The target is a CBS domain-containing protein from Neobacillus cucumis, possibly just one domain of it: MTTVQDIMSKDVKVCTLHEPVTAAAKIMRDINCGSVPVCEDKKVVGMITDRDIVLNCVADEKNCSSIHCHEIMTSEVITCSPETDAHECARMMSENQIRRIPVVQNGELVGMCAIGDLATVDIHINEAGDALSHISQSLQ

The starting binder is a nanobody: QVQLVESGGGLVQAGGSLRLSCAASGFISNIYLMAWYRQAPGKEREWVAAIIVLSGSIKYADSVKGRFTISRDNAKNTVYLQMNSLKPEDTAVYYCYVLSRNPYWGQGTQVTVSA

This is the structural model for those sequences.
Amino acid sequence: MTTVQDIMSKDVKVCTLHEPVTAAAKIMRDINCGSVPVCEDKKVVGMITDRDIVLNCVADEKNCSSIHCHEIMTSEVITCSPETDAHECARMMSENQIRRIPVVQNGELVGMCAIGDLATVDIHINEAGDALSHISQSLQ
Amino acid sequence: QVQLVESGGGLVQAGGSLRLSCAASGFISNIYLMAWYRQAPGKEREWVAAIIVLSGSIKYADSVKGRFTISRDNAKNTVYLQMNSLKPEDTAVYYCYVLSRNPYWGQGTQVTVSA
């Protein structure tokens, strides 16, 4: 059984509640991702997506450097644990239509599992894993 | 339906002081952040001061640093803004903001600073 701990990234780029939205956007550009966790003291308190920024800042012609992450983030965050089975994590991504899931242990952020991490998992992963591997290659 | 209610606004002369209070009509659990915003006529609402509850950090906008002090009463989930050395440019409606799983906004209290 491959767990999330076996495949997750431990160097997680995050923003904080009071950082400007542009800080999240720069992380997205720098690591080529569409979502960034919002954290305080290692606790995940929200997620910011490129869609959130477009719809809630850019479309309203707001100054994104003066808007803080907590103002546009989604506070209902899908997370998993280090012990979560990799197939279950893949199912969670598919069901919630997300490509990155924060990994939380004892209330603290310990990693990030991305769809690309699942694509590199052992070829013995079932059909759901094969589909995610194909999707990851096409989306990155 | 929890509501935030601000009080303590009013008319004051430049150089004066006011203390704003914000109280919730009910219980709010797991508060992440408490803040004050303000909106002057014809301007966008702007952030003034914040307490990051999880870390204990306190932040101020540059325009109010050294003059305003944000504080809270943990037992009551009440947030305060002590405003000293007030200037006419501080004239605005001041809004209380509390973030937990959901954001909560007060209806605002008017602060008017006369020259």

Residues are numbered sequentially along each chain, not by an antibody scheme. The site spans the target's helical His70 and Glu71, strand residues Glu40 and Val45, and loop residues including His18, His68 and Ser75. The binder meets it with all three CDRs and with framework residues Tyr37 and Trp47. Every structure and binding effect here is computed, not measured.

Round 1 makes the mutation Ala50Asp in the binder's CDR2, where alanine only grazes the target's His18. This presumably leaves the binder inferior to the starting design, which remains the working design. No reliable pose emerges, perhaps because a carboxylate is costly to bury so near the interface.

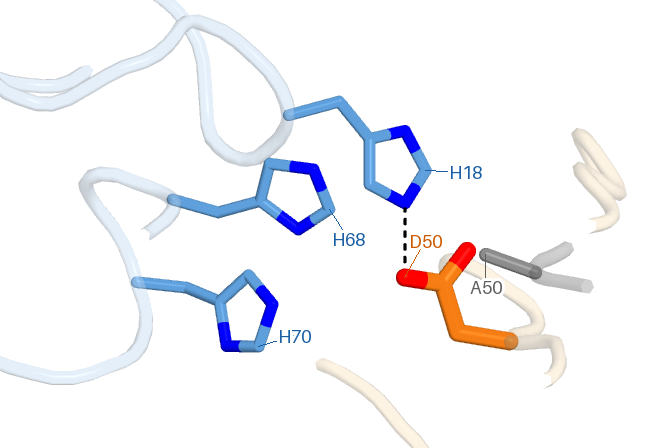
Ala50Asp beside the target's His18, His68 and His70, with the old side chain gray, the new one orange and target residues blue. In every panel, a dashed line is a polar contact in that particular model; a bond that most other predictions lack is treated as absent in the text.

Round 2 pairs Tyr32Leu in CDR1 with Leu54Ile in CDR2. The old residues rest on the target's Val45 and Glu40, respectively. Predicted binding improves, and both mutations enter the working design. Leu32 keeps the Val45 contact, while Ile54 reaches the target's Asp41 as well as Glu40. A compact aliphatic side chain may suit valine better, but this round cannot separate the two changes.

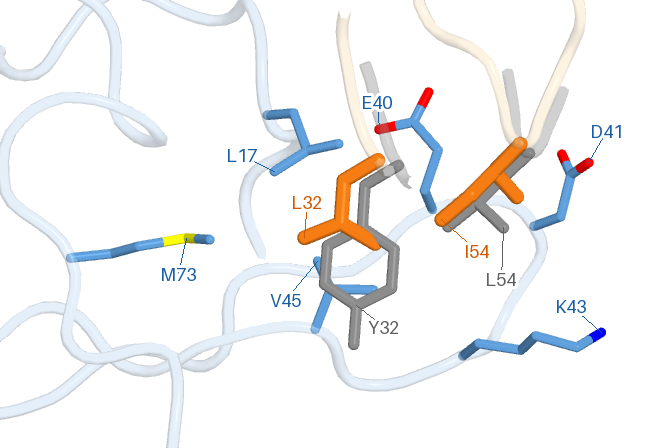
Tyr32Leu and Leu54Ile with the target's Val45, Glu40 and Asp41.

Round 3 tries Ile52Tyr in CDR2, where isoleucine lies against the target's His18 and Glu40. This makes for a far better binder in the model and is carried forward. Tyr52 packs against the target's Leu17 and His18 and hydrogen-bonds to His18, so a broad ring with a polar tip seems to suit this partly hydrophobic, partly polar loop. The binder's Ser55 gains a hydrogen bond to Glu40, though Ile54 leaves Asp41 and Tyr97 loses its hydrogen bond to His70.

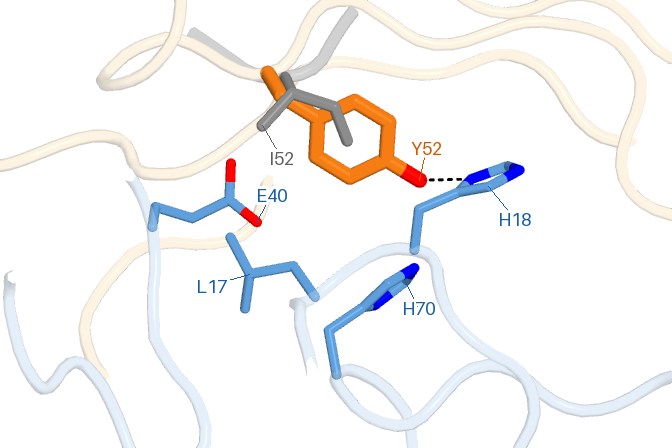
Ile52Tyr with the target's Leu17, His18 and Glu40.

Round 4 tests Arg101Phe in CDR3. The arginine forms a salt bridge with the target's Glu76, and its backbone hydrogen-bonds to Ser75. The variant is predicted to be far inferior to the working design and has no dependable pose. Phenylalanine cannot pair with a carboxylate, which likely accounts for the loss.

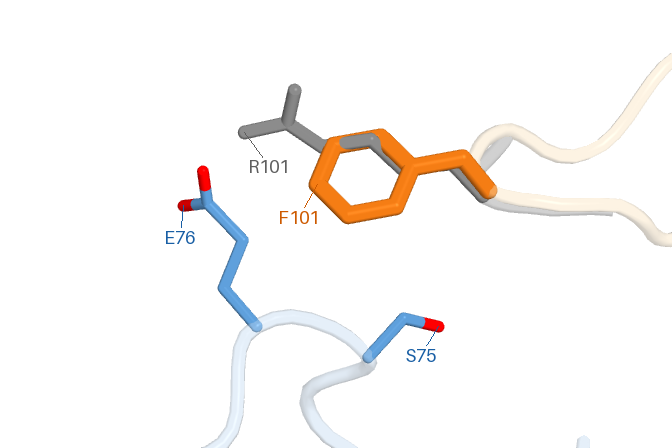
Arg101Phe with the target's Ser75 and Glu76.

Round 5 combines Ser57Asp in CDR2 with Pro103Lys in CDR3, two positions without lasting target contacts. Predicted binding stays about the same, and neither is kept. Asp57 still finds no steady partner, while Lys103 lies along the target's Glu71 and hydrogen-bonds to the backbone of Glu71 and Met73. The binder's Ile54 picks up Lys43, but Arg101 loses its bond to Ser75, so gains and losses may cancel.

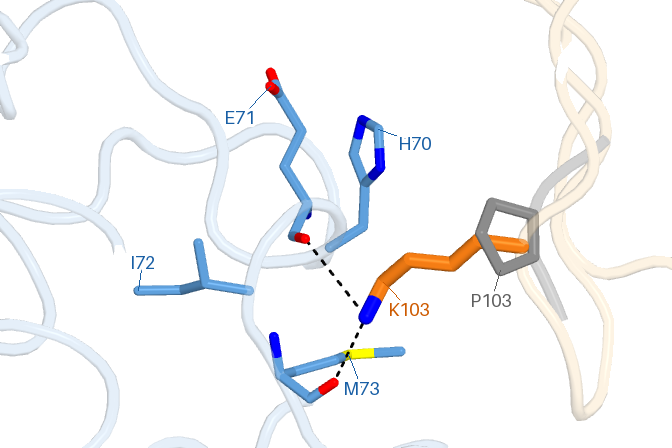
Pro103Lys with the target's Glu71 and Met73.

Round 6 introduces Tyr52Pro, replacing the ring that covers the target's Leu17 and His18 and hydrogen-bonds to the latter. The expected result is a much worse binder, and the model cannot place it with confidence. Proline lacks both the reach and the hydroxyl, and may also distort CDR2.

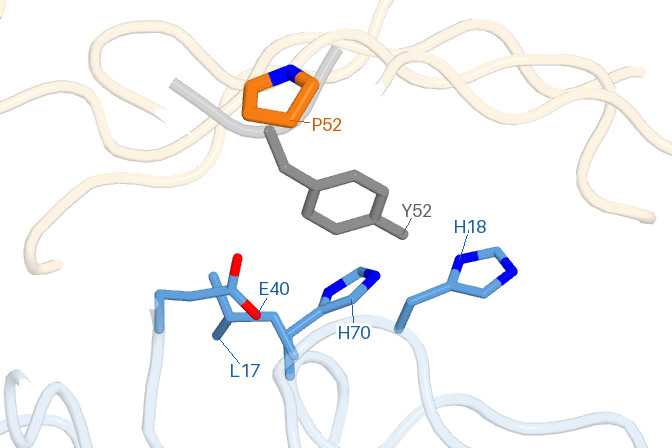
Tyr52Pro, overlaid on the earlier pose, with the target's Leu17 and His18.

Round 7 makes Tyr97Thr and Arg101Leu in CDR3. The tyrosine leans on the target's His70, and the arginine engages Ser75 and Glu76. Together they presumably leave the binder far inferior to the working design, and no clear pose forms. Losing the charge at 101 fits round 4, but shortening Tyr97 could also contribute.

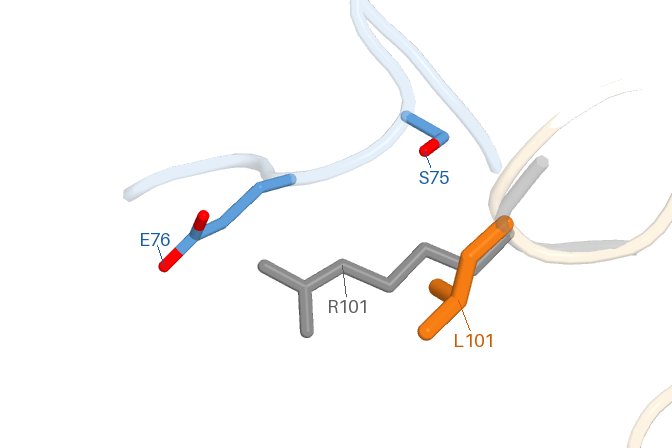
Arg101Leu, overlaid on the earlier pose, with the target's Ser75 and Glu76.

Round 8 brings together Ser55Thr, Leu99Val and Pro103Lys. Ser55 hydrogen-bonds to the target's Glu40, CDR3's Leu99 rests on His70, and Pro103 has no steady partner. Binding probably improves in the model, and all three join the working design. Thr55 now packs against Glu40, Val99 only brushes His70 and Met73, and Lys103 lies on Glu71 and bonds to the Met73 backbone.

Elsewhere, the binder's Leu33 reaches Leu17, Ile54 reaches Lys43 and Tyr97 regains its His70 hydrogen bond, while Arg101 releases Ser75. A smaller residue at 99 may let its neighbors settle closer, though no single mutation can be credited.

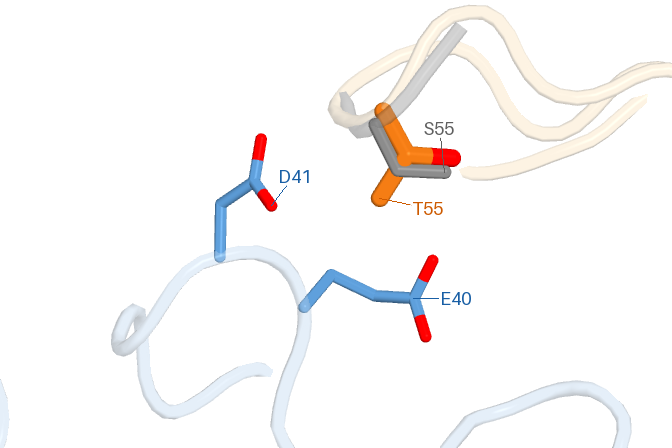
Ser55Thr with the target's Glu40 and Asp41.

Round 9 tries Tyr52Ile with Arg101Lys, changing the residues that hold the target's Leu17 and His18 and pair with its Glu76. This makes for a worse predicted binder and is set aside. Lys101 preserves the salt bridge, but Ile52 touches only Glu40, and the binder's Leu33, Ile54 and Thr55 lose contacts with Leu17, Lys43 and Glu40, respectively. Given round 3, the missing tyrosine is the likelier cause.

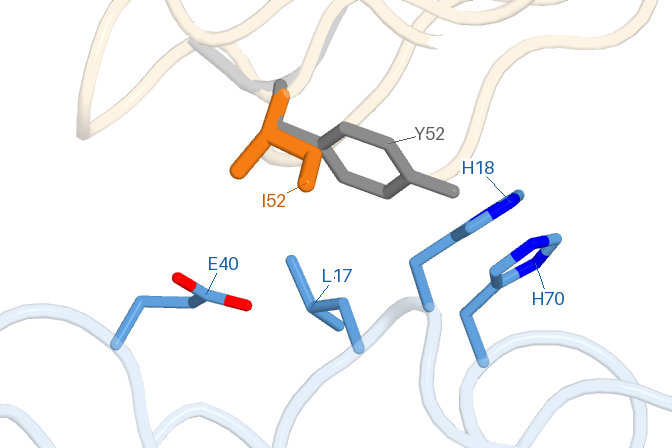
Tyr52Ile with the target's Leu17, His18 and Glu40.

Round 10 changes CDR1 with Leu32Phe and Leu33Pro. Leu32 sits on the target's Val45, and Leu33 spans Leu17 and His70. The pair is predicted to be far inferior to the working design and yields no trustworthy pose. The ring may crowd Val45, the proline may bend the backbone, or both.

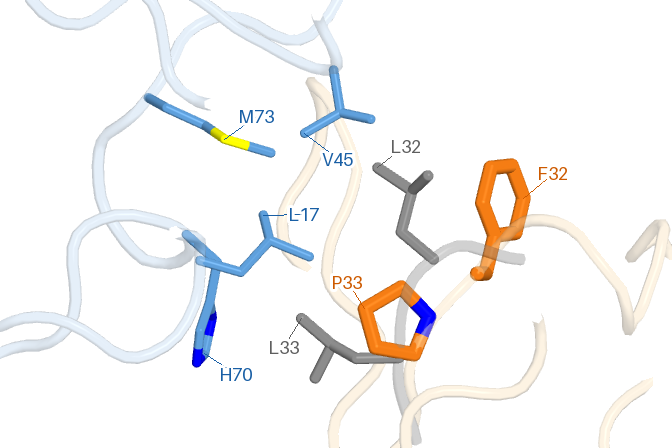
Leu32Phe and Leu33Pro, overlaid on the earlier pose, with the target's Leu17, Val45 and His70.

Round 11 combines Tyr52Leu, Ile54Thr and Lys103Ile. The old residues contact the target at Leu17 and His18, at Glu40 and Lys43, and at Glu71 and Met73, respectively. Predicted binding deteriorates sharply, with no settled pose. The side chains at 52 and 103 can no longer donate hydrogen bonds and 54 offers less nonpolar surface, so the cost may be shared.

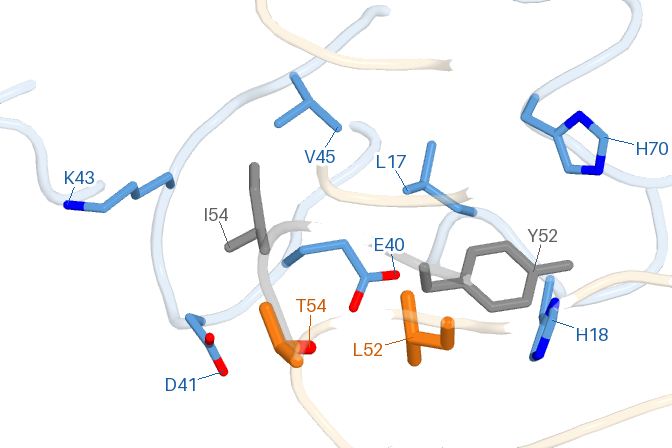
Tyr52Leu and Ile54Thr with the target's Leu17, His18, Glu40 and Lys43.

Round 12 alters the same three contact points with Tyr52Arg, Ile54Val and Lys103Ala. These make for a far worse binder in the model, again without a reliable pose. Flexible, charged arginine is probably a poor substitute for a ring beside the target's Leu17, though the two shortened side chains may matter too.

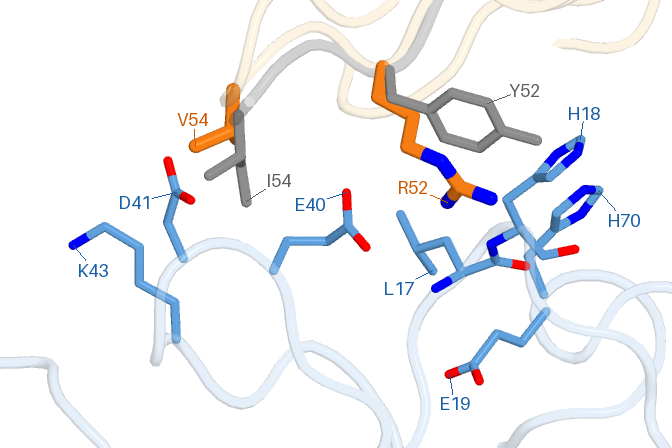
Tyr52Arg and Ile54Val, overlaid on the earlier pose, with the target's Leu17, His18, Glu40 and Lys43.

Round 13 tests Val99Tyr, where valine makes only glancing contact with the target's His70 and Met73. This presumably leaves the binder far inferior to the working design, and its placement becomes uncertain. Since leucine and valine both fit, the space probably cannot take a large ring. Light contact need not mean spare room.

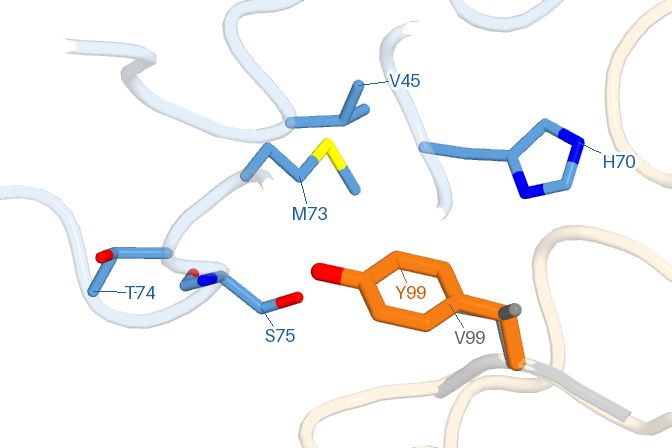
Val99Tyr, overlaid on the earlier pose, with the target's His70 and Met73.

Round 14 makes Leu32Tyr, restoring the original residue opposite the target's Val45. Predicted binding deteriorates greatly. Tyr32 still touches Val45, and the binder's Lys103 trades its packing on Glu71 for hydrogen bonds to the target's backbone. These contacts do not explain so large a drop, but the result suggests that leucine contributed in round 2.

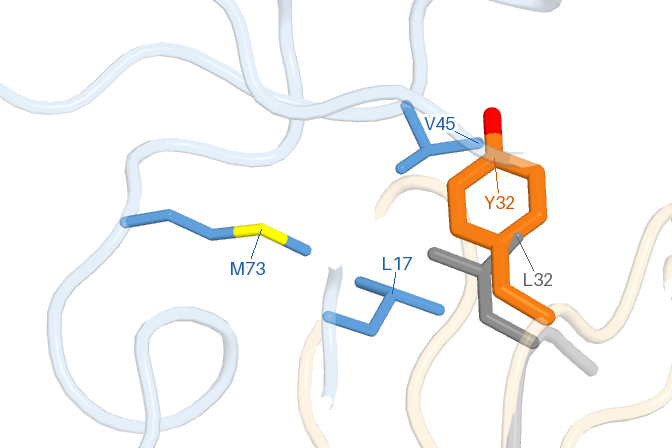
Leu32Tyr with the target's Leu17, Val45 and Met73.

Round 15 tries Leu33Gln, replacing the CDR1 side chain that bridges the target's Leu17 and His70. This makes for a far worse predicted binder with no convincing pose. A polar amide probably loses hydrophobic packing and sheds water without finding a partner.

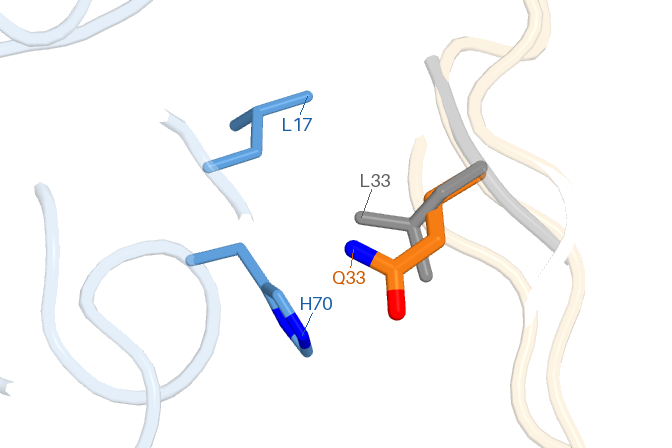
Leu33Gln, overlaid on the earlier pose, with the target's Leu17 and His70.

The best design overall comes from round 8 and carries Tyr32Leu, Ile52Tyr, Leu54Ile, Ser55Thr, Leu99Val and Pro103Lys. It has a confidently modelled interface and is predicted to bind far better than the start: QVQLVESGGGLVQAGGSLRLSCAASGFISNILLMAWYRQAPGKEREWVAAIYVITGSIKYADSVKGRFTISRDNAKNTVYLQMNSLKPEDTAVYYCYVVSRNKYWGQGTQVTVSA

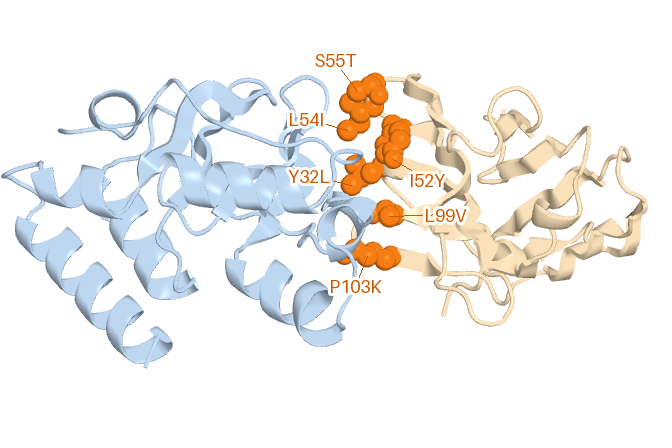
The final complex, with the target pale blue, the binder pale orange and side chains that differ from the start as orange spheres.

Against this target, the predictions favor tyrosine at binder position 52, covering the target's Leu17 and hydrogen-bonding to His18. They favor leucine at 32 against Val45 and at 33 between Leu17 and His70, a modest aliphatic residue at 99, and a positive charge at 101 facing Glu76. Ile54 and Thr55 near Glu40, and Lys103 near Glu71 and Met73, belong to the favored combination but are never tested alone.

The binder's Tyr97 on His70, Tyr37 on Glu71, Trp47 on His18 and His68, Lys59 on His18 and the Ser100 backbone on Ser75 complete the modelled interface. The predictions argue against aspartate at 50, large rings at 32 or 99, a polar side chain at 33, a hydrophobic one at 101, and every tested alternative to Tyr52.